The target is the 3-isopropylmalate dehydratase small subunit.

Target sequence: METGTIFKFHNDLDTDQIIASQYLLLPNLDEMKGHAFESLDPDFSKKVKPGDFVVGGENFGCGSSREQAPGVLKALGVQAVVAKSFARIFYRNSINIGLPVIVCKDLPDEVNTGDKMVLHMSEGTVEANGKTYSCTKLPEYMQNILNQGGLIASLNKEEK

Starting minibinder sequence: DLYELFEQFDLLEMIIELLKERGMTDKYEKYQELLEEVEAIDDEEEKFEKVQRILREWVREQR

The predicted pose of the binder on its target:
Amino acid sequence: METGTIFKFHNDLDTDQIIASQYLLLPNLDEMKGHAFESLDPDFSKKVKPGDFVVGGENFGCGSSREQAPGVLKALGVQAVVAKSFARIFYRNSINIGLPVIVCKDLPDEVNTGDKMVLHMSEGTVEANGKTYSCTKLPEYMQNILNQGGLIASLNKEEK
Amino acid sequence: DLYELFEQFDLLEMIIELLKERGMTDKYEKYQELLEEVEAIDDEEEKFEKVQRILREWVREQR
Repeated sequence: METGTIFKFHNDLDTDQIIASQYLLLPNLDEMKGHAFESLDPDFSKKVKPGDFVVGGENFGCGSSREQAPGVLKALGVQAVVAKSFARIFYRNSINIGLPVIVCKDLPDEVNTGDKMVLHMSEGTVEANGKTYSCTKLPEYMQNILNQGGLIASLNKEEK
Repeated sequence: DLYELFEQFDLLEMIIELLKERGMTDKYEKYQELLEEVEAIDDEEEKFEKVQRILREWVREQR
């Protein structure tokens, strides 16, 4: 149970807005993460702390496939992205690299940047502003994969 | 939930793709055959239960 600060973004947030294509040439996520959301909130990477949340609307992560988009959010310590819906490619890339992605229909309309929330992933609930919201509950096998650091990391552990 | 079933099939497909990319032939063939068995099931509840069993086995094998 860890309380985090919400950073709220708009509907149809595309992967270029999460991390612009010019930064994909940088050698690693640690160098890219300082540019997360740069076009929308140039101070995001300085304000966000480990355990914080990104909240979006519909179609979060639309646009081109970029594993770097969920990757930079995870590298900054974002605990989860909560949105009304996700673009399929962003959802898959997030699971691959171990960034939790939570569908919640009502919460995004009732919160703002700076608000606090607690995610109860095993129960499929979020607490914010004195309310409890029902979200899509991740099955135990998905929770296990995410706890291992994502689908890719789970295979690397087996090889070691 | 149609959305939940979609996500579970998508996860199984992602596993198979990674196994192929890593050249893990024995596991790839195993899970590819399991996917084909699931796709042959007409009953949606039976299909859902089989996919869940497959994914639980995957998690156990990764220990």

Every structure here is predicted, and every binding outcome is computed rather than measured.

## Mutant 1

The binder edits are Asp10Glu and Arg22Tyr in helix 1, with Trp58Ser and Gln62Asn in helix 3. On the target, Arg88 and Arg92 form salt bridges with binder Asp10, while Leu155, Asn156 and Glu159 meet binder Arg22. Trp58 covers target Leu151 and Leu155, and Gln62 only grazes the surface.

Upon these edits, the complex is predicted to form less readily, so the starting design remains the running best. No reliable binding pose emerges. Losing the tryptophan's nonpolar surface is a plausible cause, but no edit is isolated.

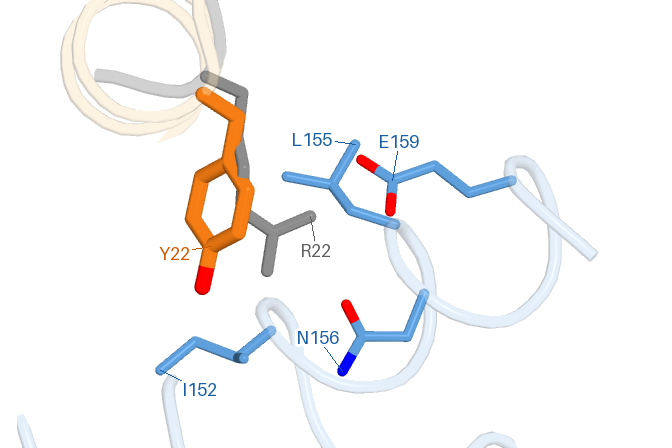
Arg22Tyr laid onto the earlier design's pose, with the old side chain gray, the new one orange, and target Ile152, Leu155, Asn156 and Glu159 blue. Only one of the repeated predictions is pictured each time, with dashes for its possible hydrogen bonds; the description keeps to bonds found in a majority of the models.

## Mutant 2

This mutant combines Glu7Phe, Leu18Tyr, Arg22Thr and Gln62Arg. In binder helix 1, Glu7 hydrogen-bonds to target Tyr91, Leu18 rests on target Leu151, Ile152 and Leu155, and Arg22 pairs with target Glu159. Gln62 is peripheral.

The bottom line is poorer predicted binding, and the edits are dropped. The binder cannot be placed with confidence, so contacts cannot show which edit is responsible.

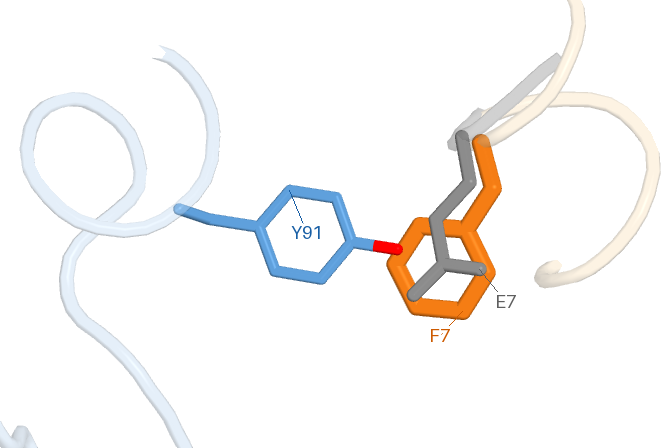
Glu7Phe laid onto the earlier design's pose, beside target Tyr91.

## Mutant 3

Leu11Tyr and Glu17Asp alter binder helix 1, and Gln52Leu and Glu61His alter helix 3. Leu11 sits against target Tyr141, Met142 and Ile145, and Glu17 forms a salt bridge with target Arg92. Gln52 and Glu61 skim target Tyr141 and Glu158, respectively.

The computed verdict is destabilizing for binding, and the running best stands. The pose is uncertain. Tyrosine may crowd the leucine's site, or the shorter aspartate may fall short of the arginine.

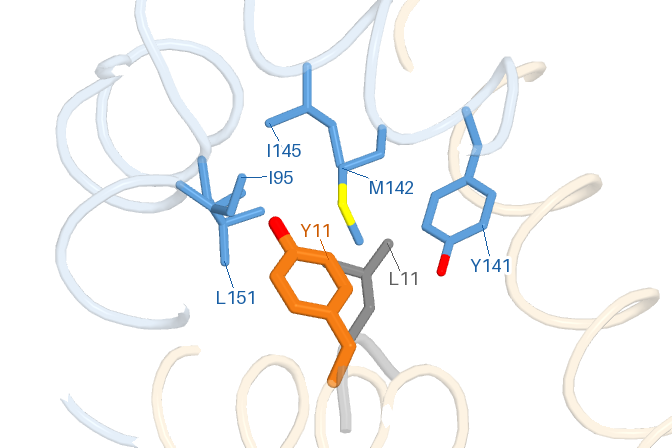
Leu11Tyr with target Ile95, Tyr141, Met142, Ile145 and Leu151.

## Mutant 4

The edits are Lys27Arg in binder helix 2 and Leu55Asn in helix 3. Lys27 forms a salt bridge with target Glu158, and Leu55 leans on target Tyr141.

Should both be made, recognition of the target is expected to improve, and this mutant becomes the running best. Asn55 stays against target Tyr141 and adds a hydrogen bond to it, whereas Arg27 only brushes target Leu155 and Glu158. The new bond is the likelier benefit, since an amide suits a tyrosine hydroxyl, though neither edit is tested alone.

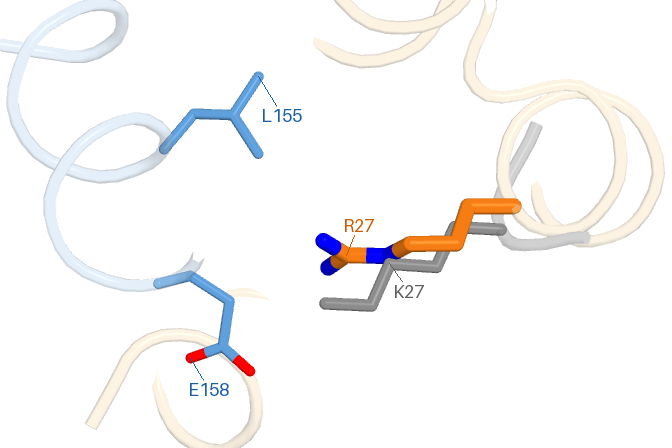
Lys27Arg with target Leu155 and Glu158.

## Mutant 5

Asp26Arg reverses the charge of a binder helix 2 residue that has no lasting contact with the target.

After this edit, the binder is predicted to bind tighter, and Arg26 is carried forward. It forms a salt bridge with target Glu159, and binder Gln62 gains a hydrogen bond to the backbone of target Asn156. A long, positive side chain probably suits the target's adjacent Glu158 and Glu159 better than an acid does.

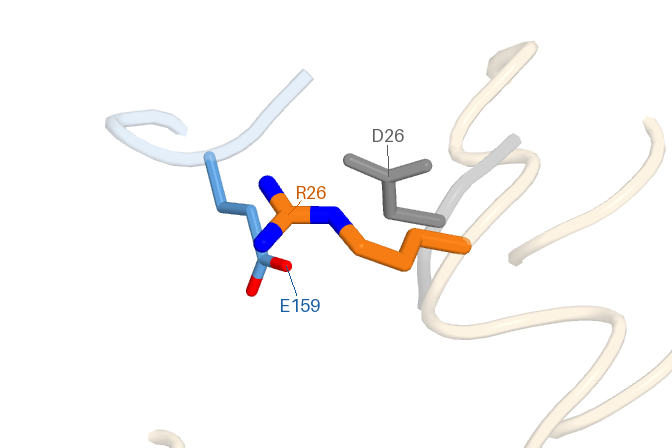
Asp26Arg with target Glu159.

## Mutant 6

Arg22Tyr now appears alone. In the running best, binder Arg22 makes only glancing contact with target Ile152 and Leu155.

Against the target, the edit makes for an essentially unchanged binder in the predictions, and it is not kept. Tyr22 lies on target Leu155 and Lys157, and binder Arg27 reaches target Lys160. These added contacts apparently bring little net benefit.

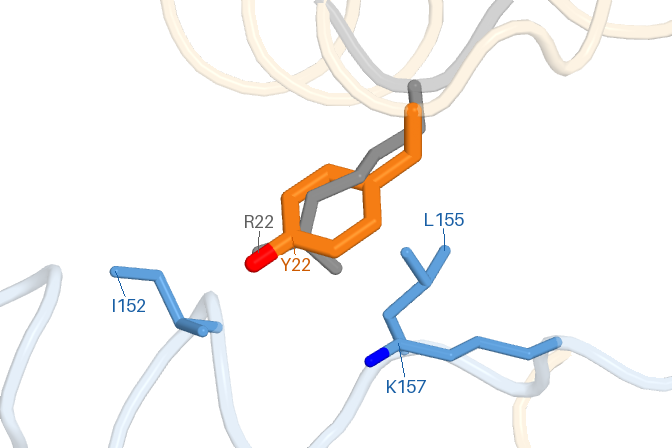
Arg22Tyr with target Ile152, Leu155 and Lys157.

## Mutant 7

Leu18Ala trims the binder helix 1 side chain that fits against target Leu151, Ile152 and Leu155.

Upon this edit, the complex is predicted to form far less readily, so Leu18 stays. No dependable pose is found. Alanine's methyl group is probably too small to cover this hydrophobic patch, which suggests that the leucine is an anchor.

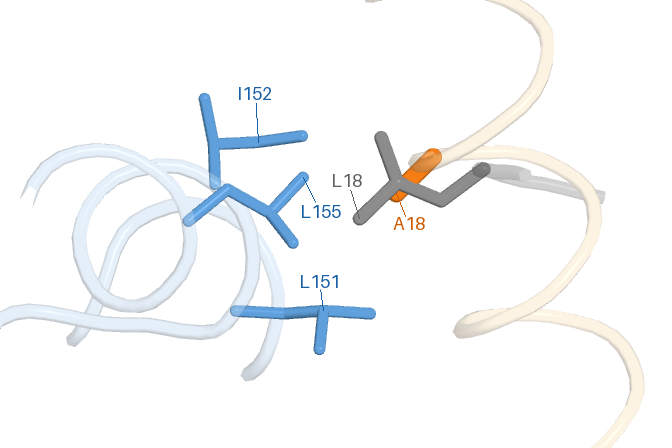
Leu18Ala with target Leu151, Ile152 and Leu155.

## Mutant 8

Glu7Met, Leu19Tyr and Arg22Tyr in binder helix 1 accompany Gln52Glu in helix 3. Glu7 touches and hydrogen-bonds to target Tyr91, Leu19 and Arg22 graze target Leu155, and Gln52 rests on target Tyr141.

The net result is improved predicted binding, and all four edits enter the running best. Met7 keeps the packing on target Tyr91 without the hydrogen bond, and Glu52 remains on target Tyr141. Both new tyrosines settle on target Leu155, with Tyr22 also reaching target Lys157. Binder Trp58 gains target Ser154, while binder Met24 and Val59 lose target Leu155 and Asn144, respectively.

Broader nonpolar coverage may explain the gain. Because Arg22Tyr alone is neutral, the benefit probably requires at least one of the other edits.

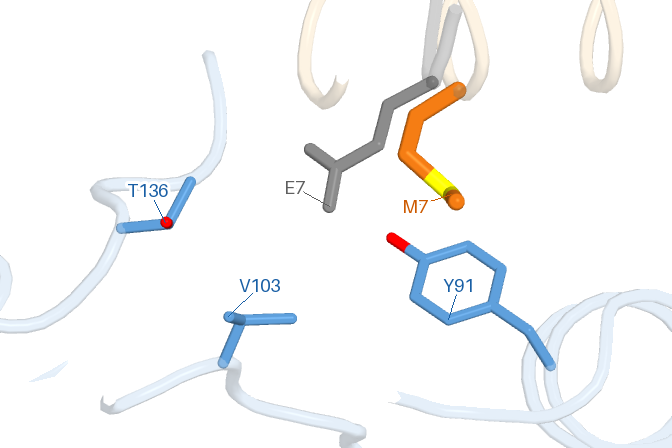
Glu7Met with target Tyr91, Val103 and Thr136.

## Mutant 9

Phe6Leu and Leu18Phe both fall in binder helix 1. Phe6 lies against target Arg88, and Leu18 against target Leu151 and Ile152.

The pair is predicted to be strongly destabilizing for binding and is discarded. The binding geometry is unresolved. A rigid ring may fit poorly at position 18, although losing the aromatic contact with the arginine could also matter.

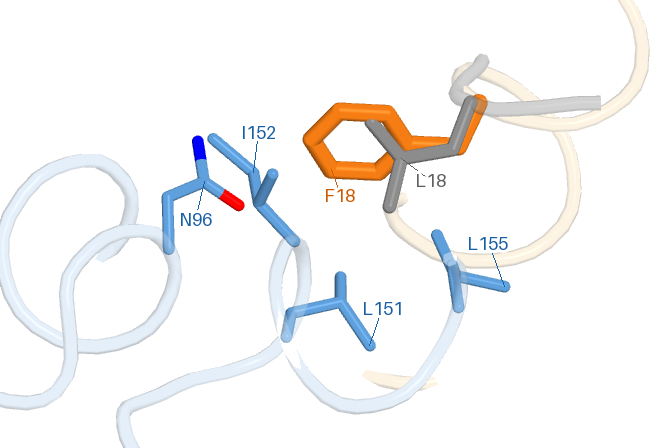
Leu18Phe with target Asn96, Leu151, Ile152 and Leu155.

## Mutant 10

The edits are Glu4Thr and Met14Trp in binder helix 1. Glu4 skims target Thr136 and Lys137, while Met14 nestles among target Arg92, Ile95 and Leu151.

With both made, recognition is expected to deteriorate, and neither is retained. Thr4 and binder Gln8 pick up target Pro139, but Trp14 keeps only target Arg92 and Leu151. Binder Asp10 and Glu13 lose their salt bridges to that arginine, suggesting that the bulky indole disturbs a charged cluster that flexible methionine accommodates.

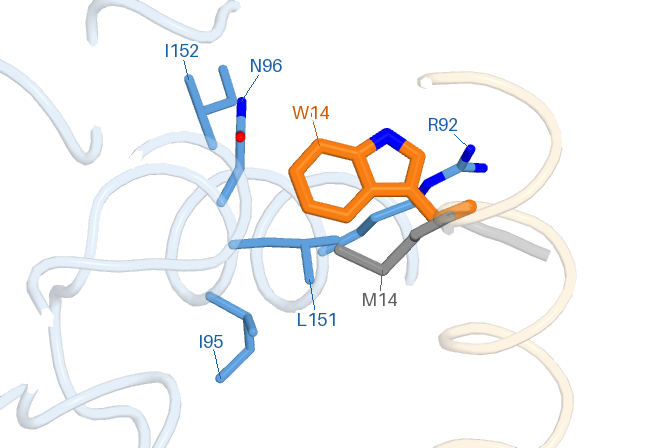
Met14Trp with target Arg92, Ile95, Asn96, Leu151 and Ile152.

## Mutant 11

This mutant carries Tyr22Arg, Met24Arg and Gln62Asn. Binder Tyr22 contacts target Leu155 and Lys157, and Met24, in the following loop, contacts target Lys157 and Glu159. Gln62 touches target Ser154 and bonds to the backbone of target Asn156.

After these edits, the binder is predicted to bind much more loosely, leaving the running best in place. Arg22 bonds to target Asn156 and Glu159, while binder Tyr19, Arg24, Arg27 and Asn62 all engage target Glu158. The new salt bridges, probably exposed to water, may be poor compensation for the lost packing.

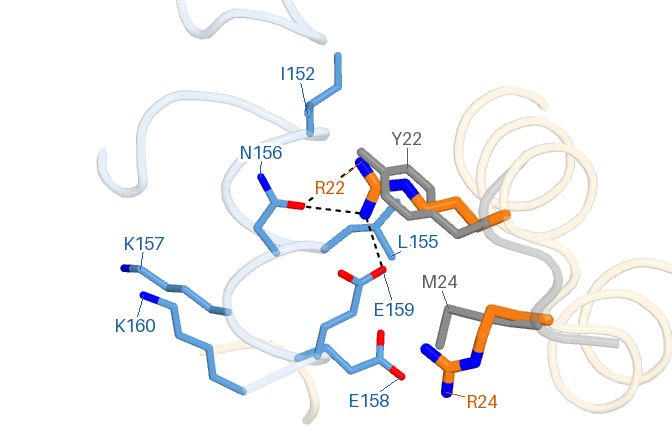
Tyr22Arg and Met24Arg with target Ile152 and Leu155 through Lys160.

## Mutant 12

Gln62Asn alone shortens the binder helix 3 amide that meets target Ser154 and the Asn156 backbone.

The edit makes for a worse predicted binder, so Gln62 stays. Asn62 preserves the hydrogen bond but loses target Ser154, and binder Tyr22 and Glu52 leave target Lys157 and Tyr141, respectively. Glutamine's extra methylene likely allows bonding and packing at once. This edit may account for part of the previous mutant's loss.

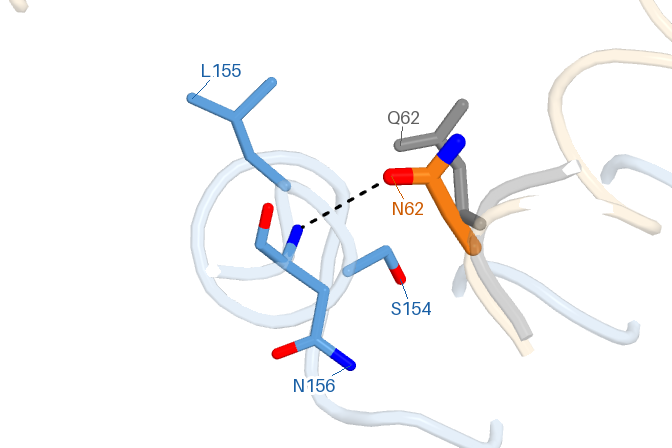
Gln62Asn with target Ser154, Leu155 and Asn156.

## Mutant 13

Met24Leu changes the binder loop residue lying against target Lys157 and Glu159.

Upon this edit, the modelled complex forms about as readily, and the running best is unchanged. Leu24 keeps the same partners, and binder Arg27 gains a hydrogen bond to the backbone of target Asn156. The two similarly sized nonpolar residues appear interchangeable here.

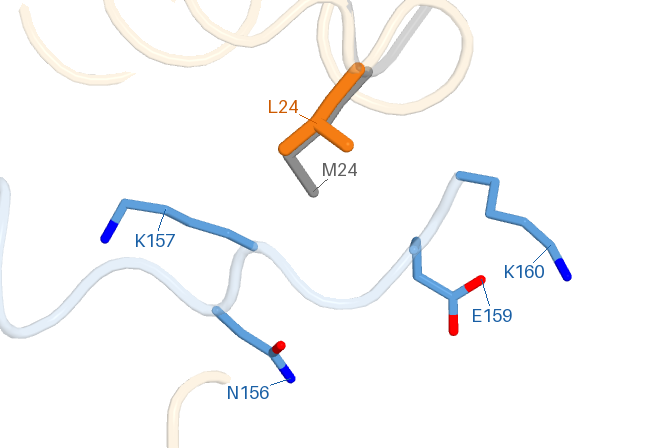
Met24Leu with target Asn156, Lys157, Glu159 and Lys160.

## Mutant 14

Leu11Glu and Tyr19Phe alter binder helix 1. Leu11 contacts target Tyr141, Met142, Ile145 and Leu151, and Tyr19 rests on target Leu155.

The bottom line is far poorer predicted binding, and both edits are dropped. There is no trustworthy pose. Placing a carboxylate among nonpolar side chains probably costs more than removing a hydroxyl, but the effects are not separated.

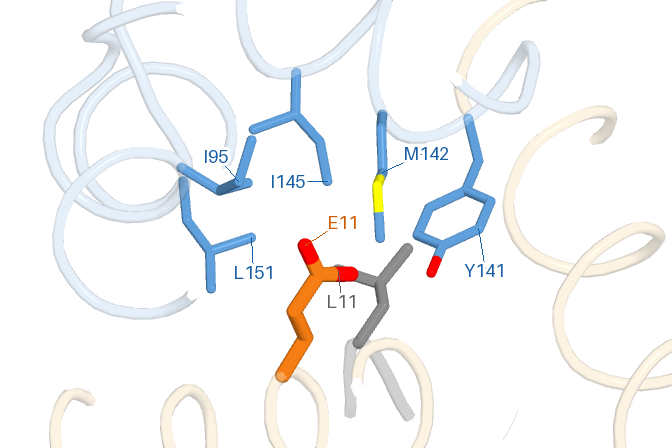
Leu11Glu with target Ile95, Tyr141, Met142, Ile145 and Leu151.

## Mutant 15

The binder edits are Phe6Ile, Tyr22Met and Asn55Ser. In helix 1, Phe6 meets target Arg88 and Tyr22 meets target Leu155 and Lys157. In helix 3, Asn55 sits against target Tyr141.

The computed verdict is strongly destabilizing for binding, and none is kept. The binder's placement is uncertain. Removing two aromatic rings and shortening the asparagine may weaken packing at several sites together.

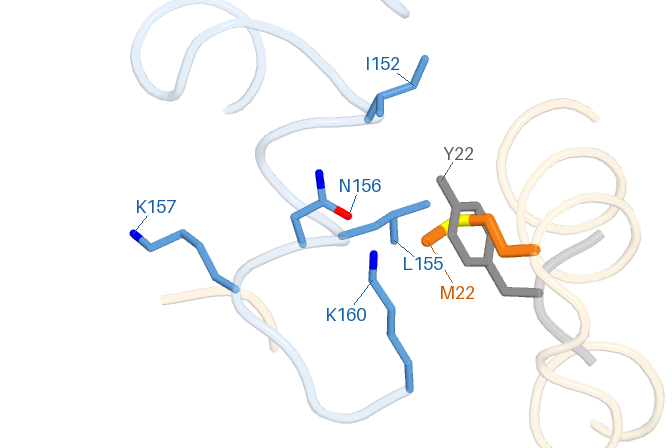
Tyr22Met with target Ile152, Leu155, Asn156, Lys157 and Lys160.

## Mutant 16

Asp10Tyr replaces the binder helix 1 acid that bridges target Arg88 and Arg92.

Should this edit be made, recognition is predicted to deteriorate sharply, so Asp10 remains. Tyr10 lies against target Arg88, Tyr91 and Arg92 and bonds to the Arg88 backbone. However, the aspartate's salt bridges vanish, as does the one from binder Glu13 to target Arg92. Negative charge seems to matter more here than added surface.

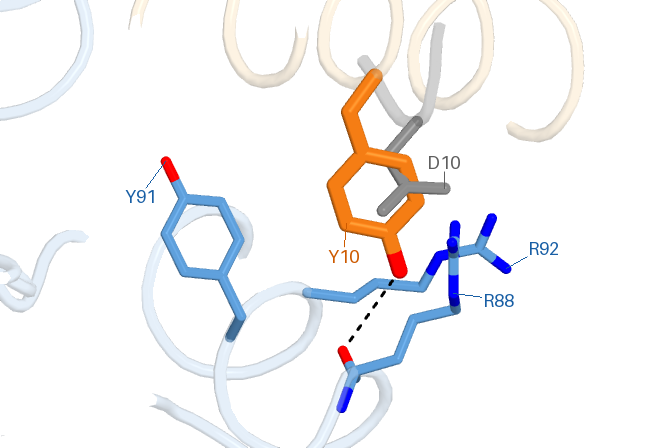
Asp10Tyr with target Arg88, Tyr91 and Arg92.

## Mutant 17

Met24Tyr puts a ring at the binder loop position touching target Lys157 and Glu159.

After this edit, the binder is expected to bind much as before, and the edit is not adopted. Tyr24 keeps both partners, adds target Lys160 and bonds to the target Lys157 backbone. Binder Arg27 gains bonds to the backbone of target Asn156 and Glu158, while binder Tyr22 loses target Lys157. This terminal stretch of the target may be too mobile for extra hydrogen bonds to add much.

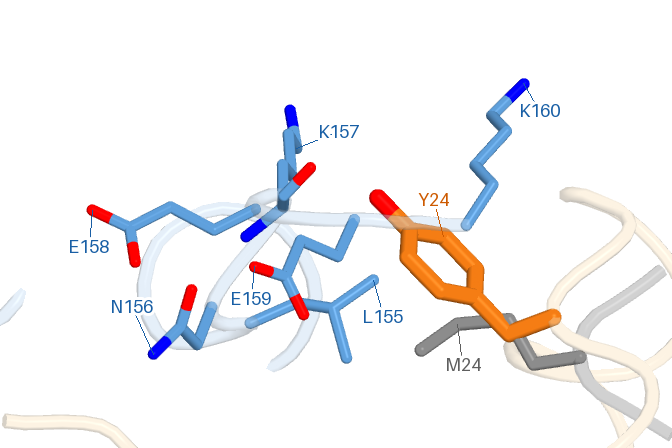
Met24Tyr with target Leu155 through Lys160.

## Mutant 18

Asp10Tyr, Glu17Tyr and Leu18Phe in binder helix 1 join Val59His in helix 3. Both acids pair with target Arg92, and Asp10 also with target Arg88. Leu18 contacts target Leu151 and Ile152, and Val59 contacts target Tyr141 and Ile145.

Against the target, these edits make for a far worse predicted binder and are discarded. No pose is reliable. Asp10Tyr is very damaging alone and could suffice to explain the result.

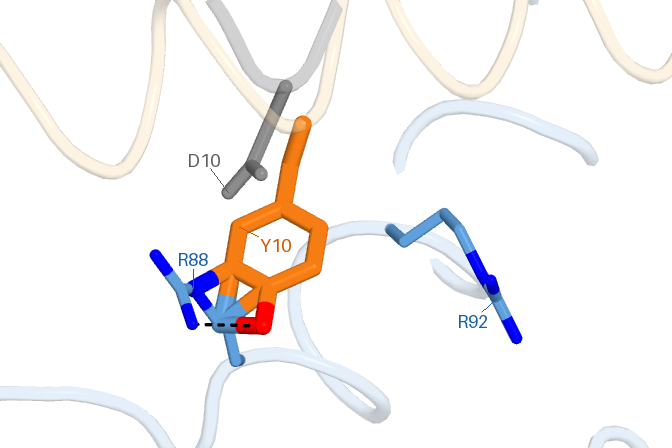
Asp10Tyr with target Arg88 and Arg92.

## Mutant 19

The binder edits are Glu4Leu in helix 1, Met24Leu in the loop and Arg63Gln at the C-terminus. Glu4 brushes target Thr136 and Lys137, Met24 lies on target Lys157 and Glu159, and Arg63 grazes target Asn144.

Upon these edits, the complex is predicted to form more readily, and this mutant becomes the running best. Leu4 settles on target Pro139, Leu24 retains only faint contacts, and Gln63 has no consistent partner. Binder Arg27 bonds to the backbone of target Asn156 and Glu158, and binder Leu11 loses target Met142.

Met24Leu alone is neutral, as is Met24Tyr with the same Arg27 bonds. The nonpolar contact with the proline is therefore a plausible source of the gain, although Glu4Leu is not isolated.

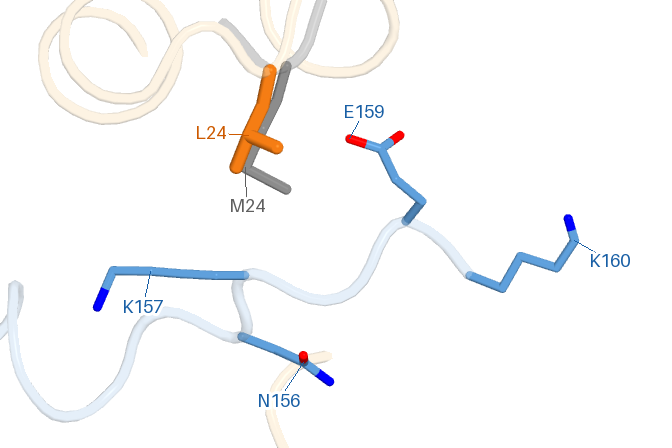
Met24Leu with target Asn156, Lys157, Glu159 and Lys160.

## Overall best and target preferences

Mutant 19 is the overall best, with a confidently modelled interface and far better predicted binding than the start. It carries Glu4Leu, Glu7Met, Leu19Tyr, Arg22Tyr, Met24Leu, Asp26Arg, Lys27Arg, Gln52Glu, Leu55Asn and Arg63Gln.

Final sequence: DLYLLFMQFDLLEMIIELYKEYGLTRRYEKYQELLEEVEAIDDEEEKFEKVERINREWVREQQ

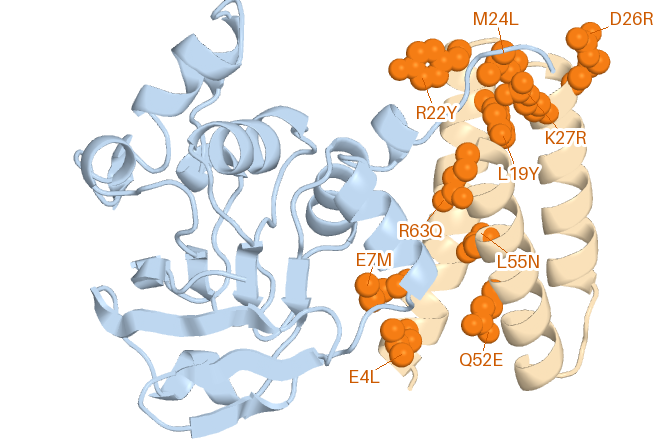
The whole final complex, with the target pale blue, the binder pale orange, and side chains that differ from the start as orange spheres.

The predictions favor a nonpolar core in which binder Leu11, Met14, Ile15, Leu18, Trp58 and Val59 cover target Ile95, Tyr141, Ile145, Leu151, Ile152 and Leu155. Complementary charges flank it, with acids at binder positions 10, 13 and 17 facing target Arg88 and Arg92, and arginine at 26 facing target Glu159. Glutamine at 62 supplies the reach for target Ser154 and Asn156. On evidence from combined edits only, the predictions also favor nonpolar residues at binder positions 4 and 7, tyrosines at 19 and 22, and asparagine at 55 beside target Tyr141.

They most clearly disfavor shrinking binder Leu18, trading Asp10's charge for a ring, and shortening Gln62. Combined edits also argue against charge at position 11 and bulky aromatics at 11, 14 or 18. Extra polar contacts with the target's terminal loop do not reliably improve predicted binding, especially when they come at the expense of packing.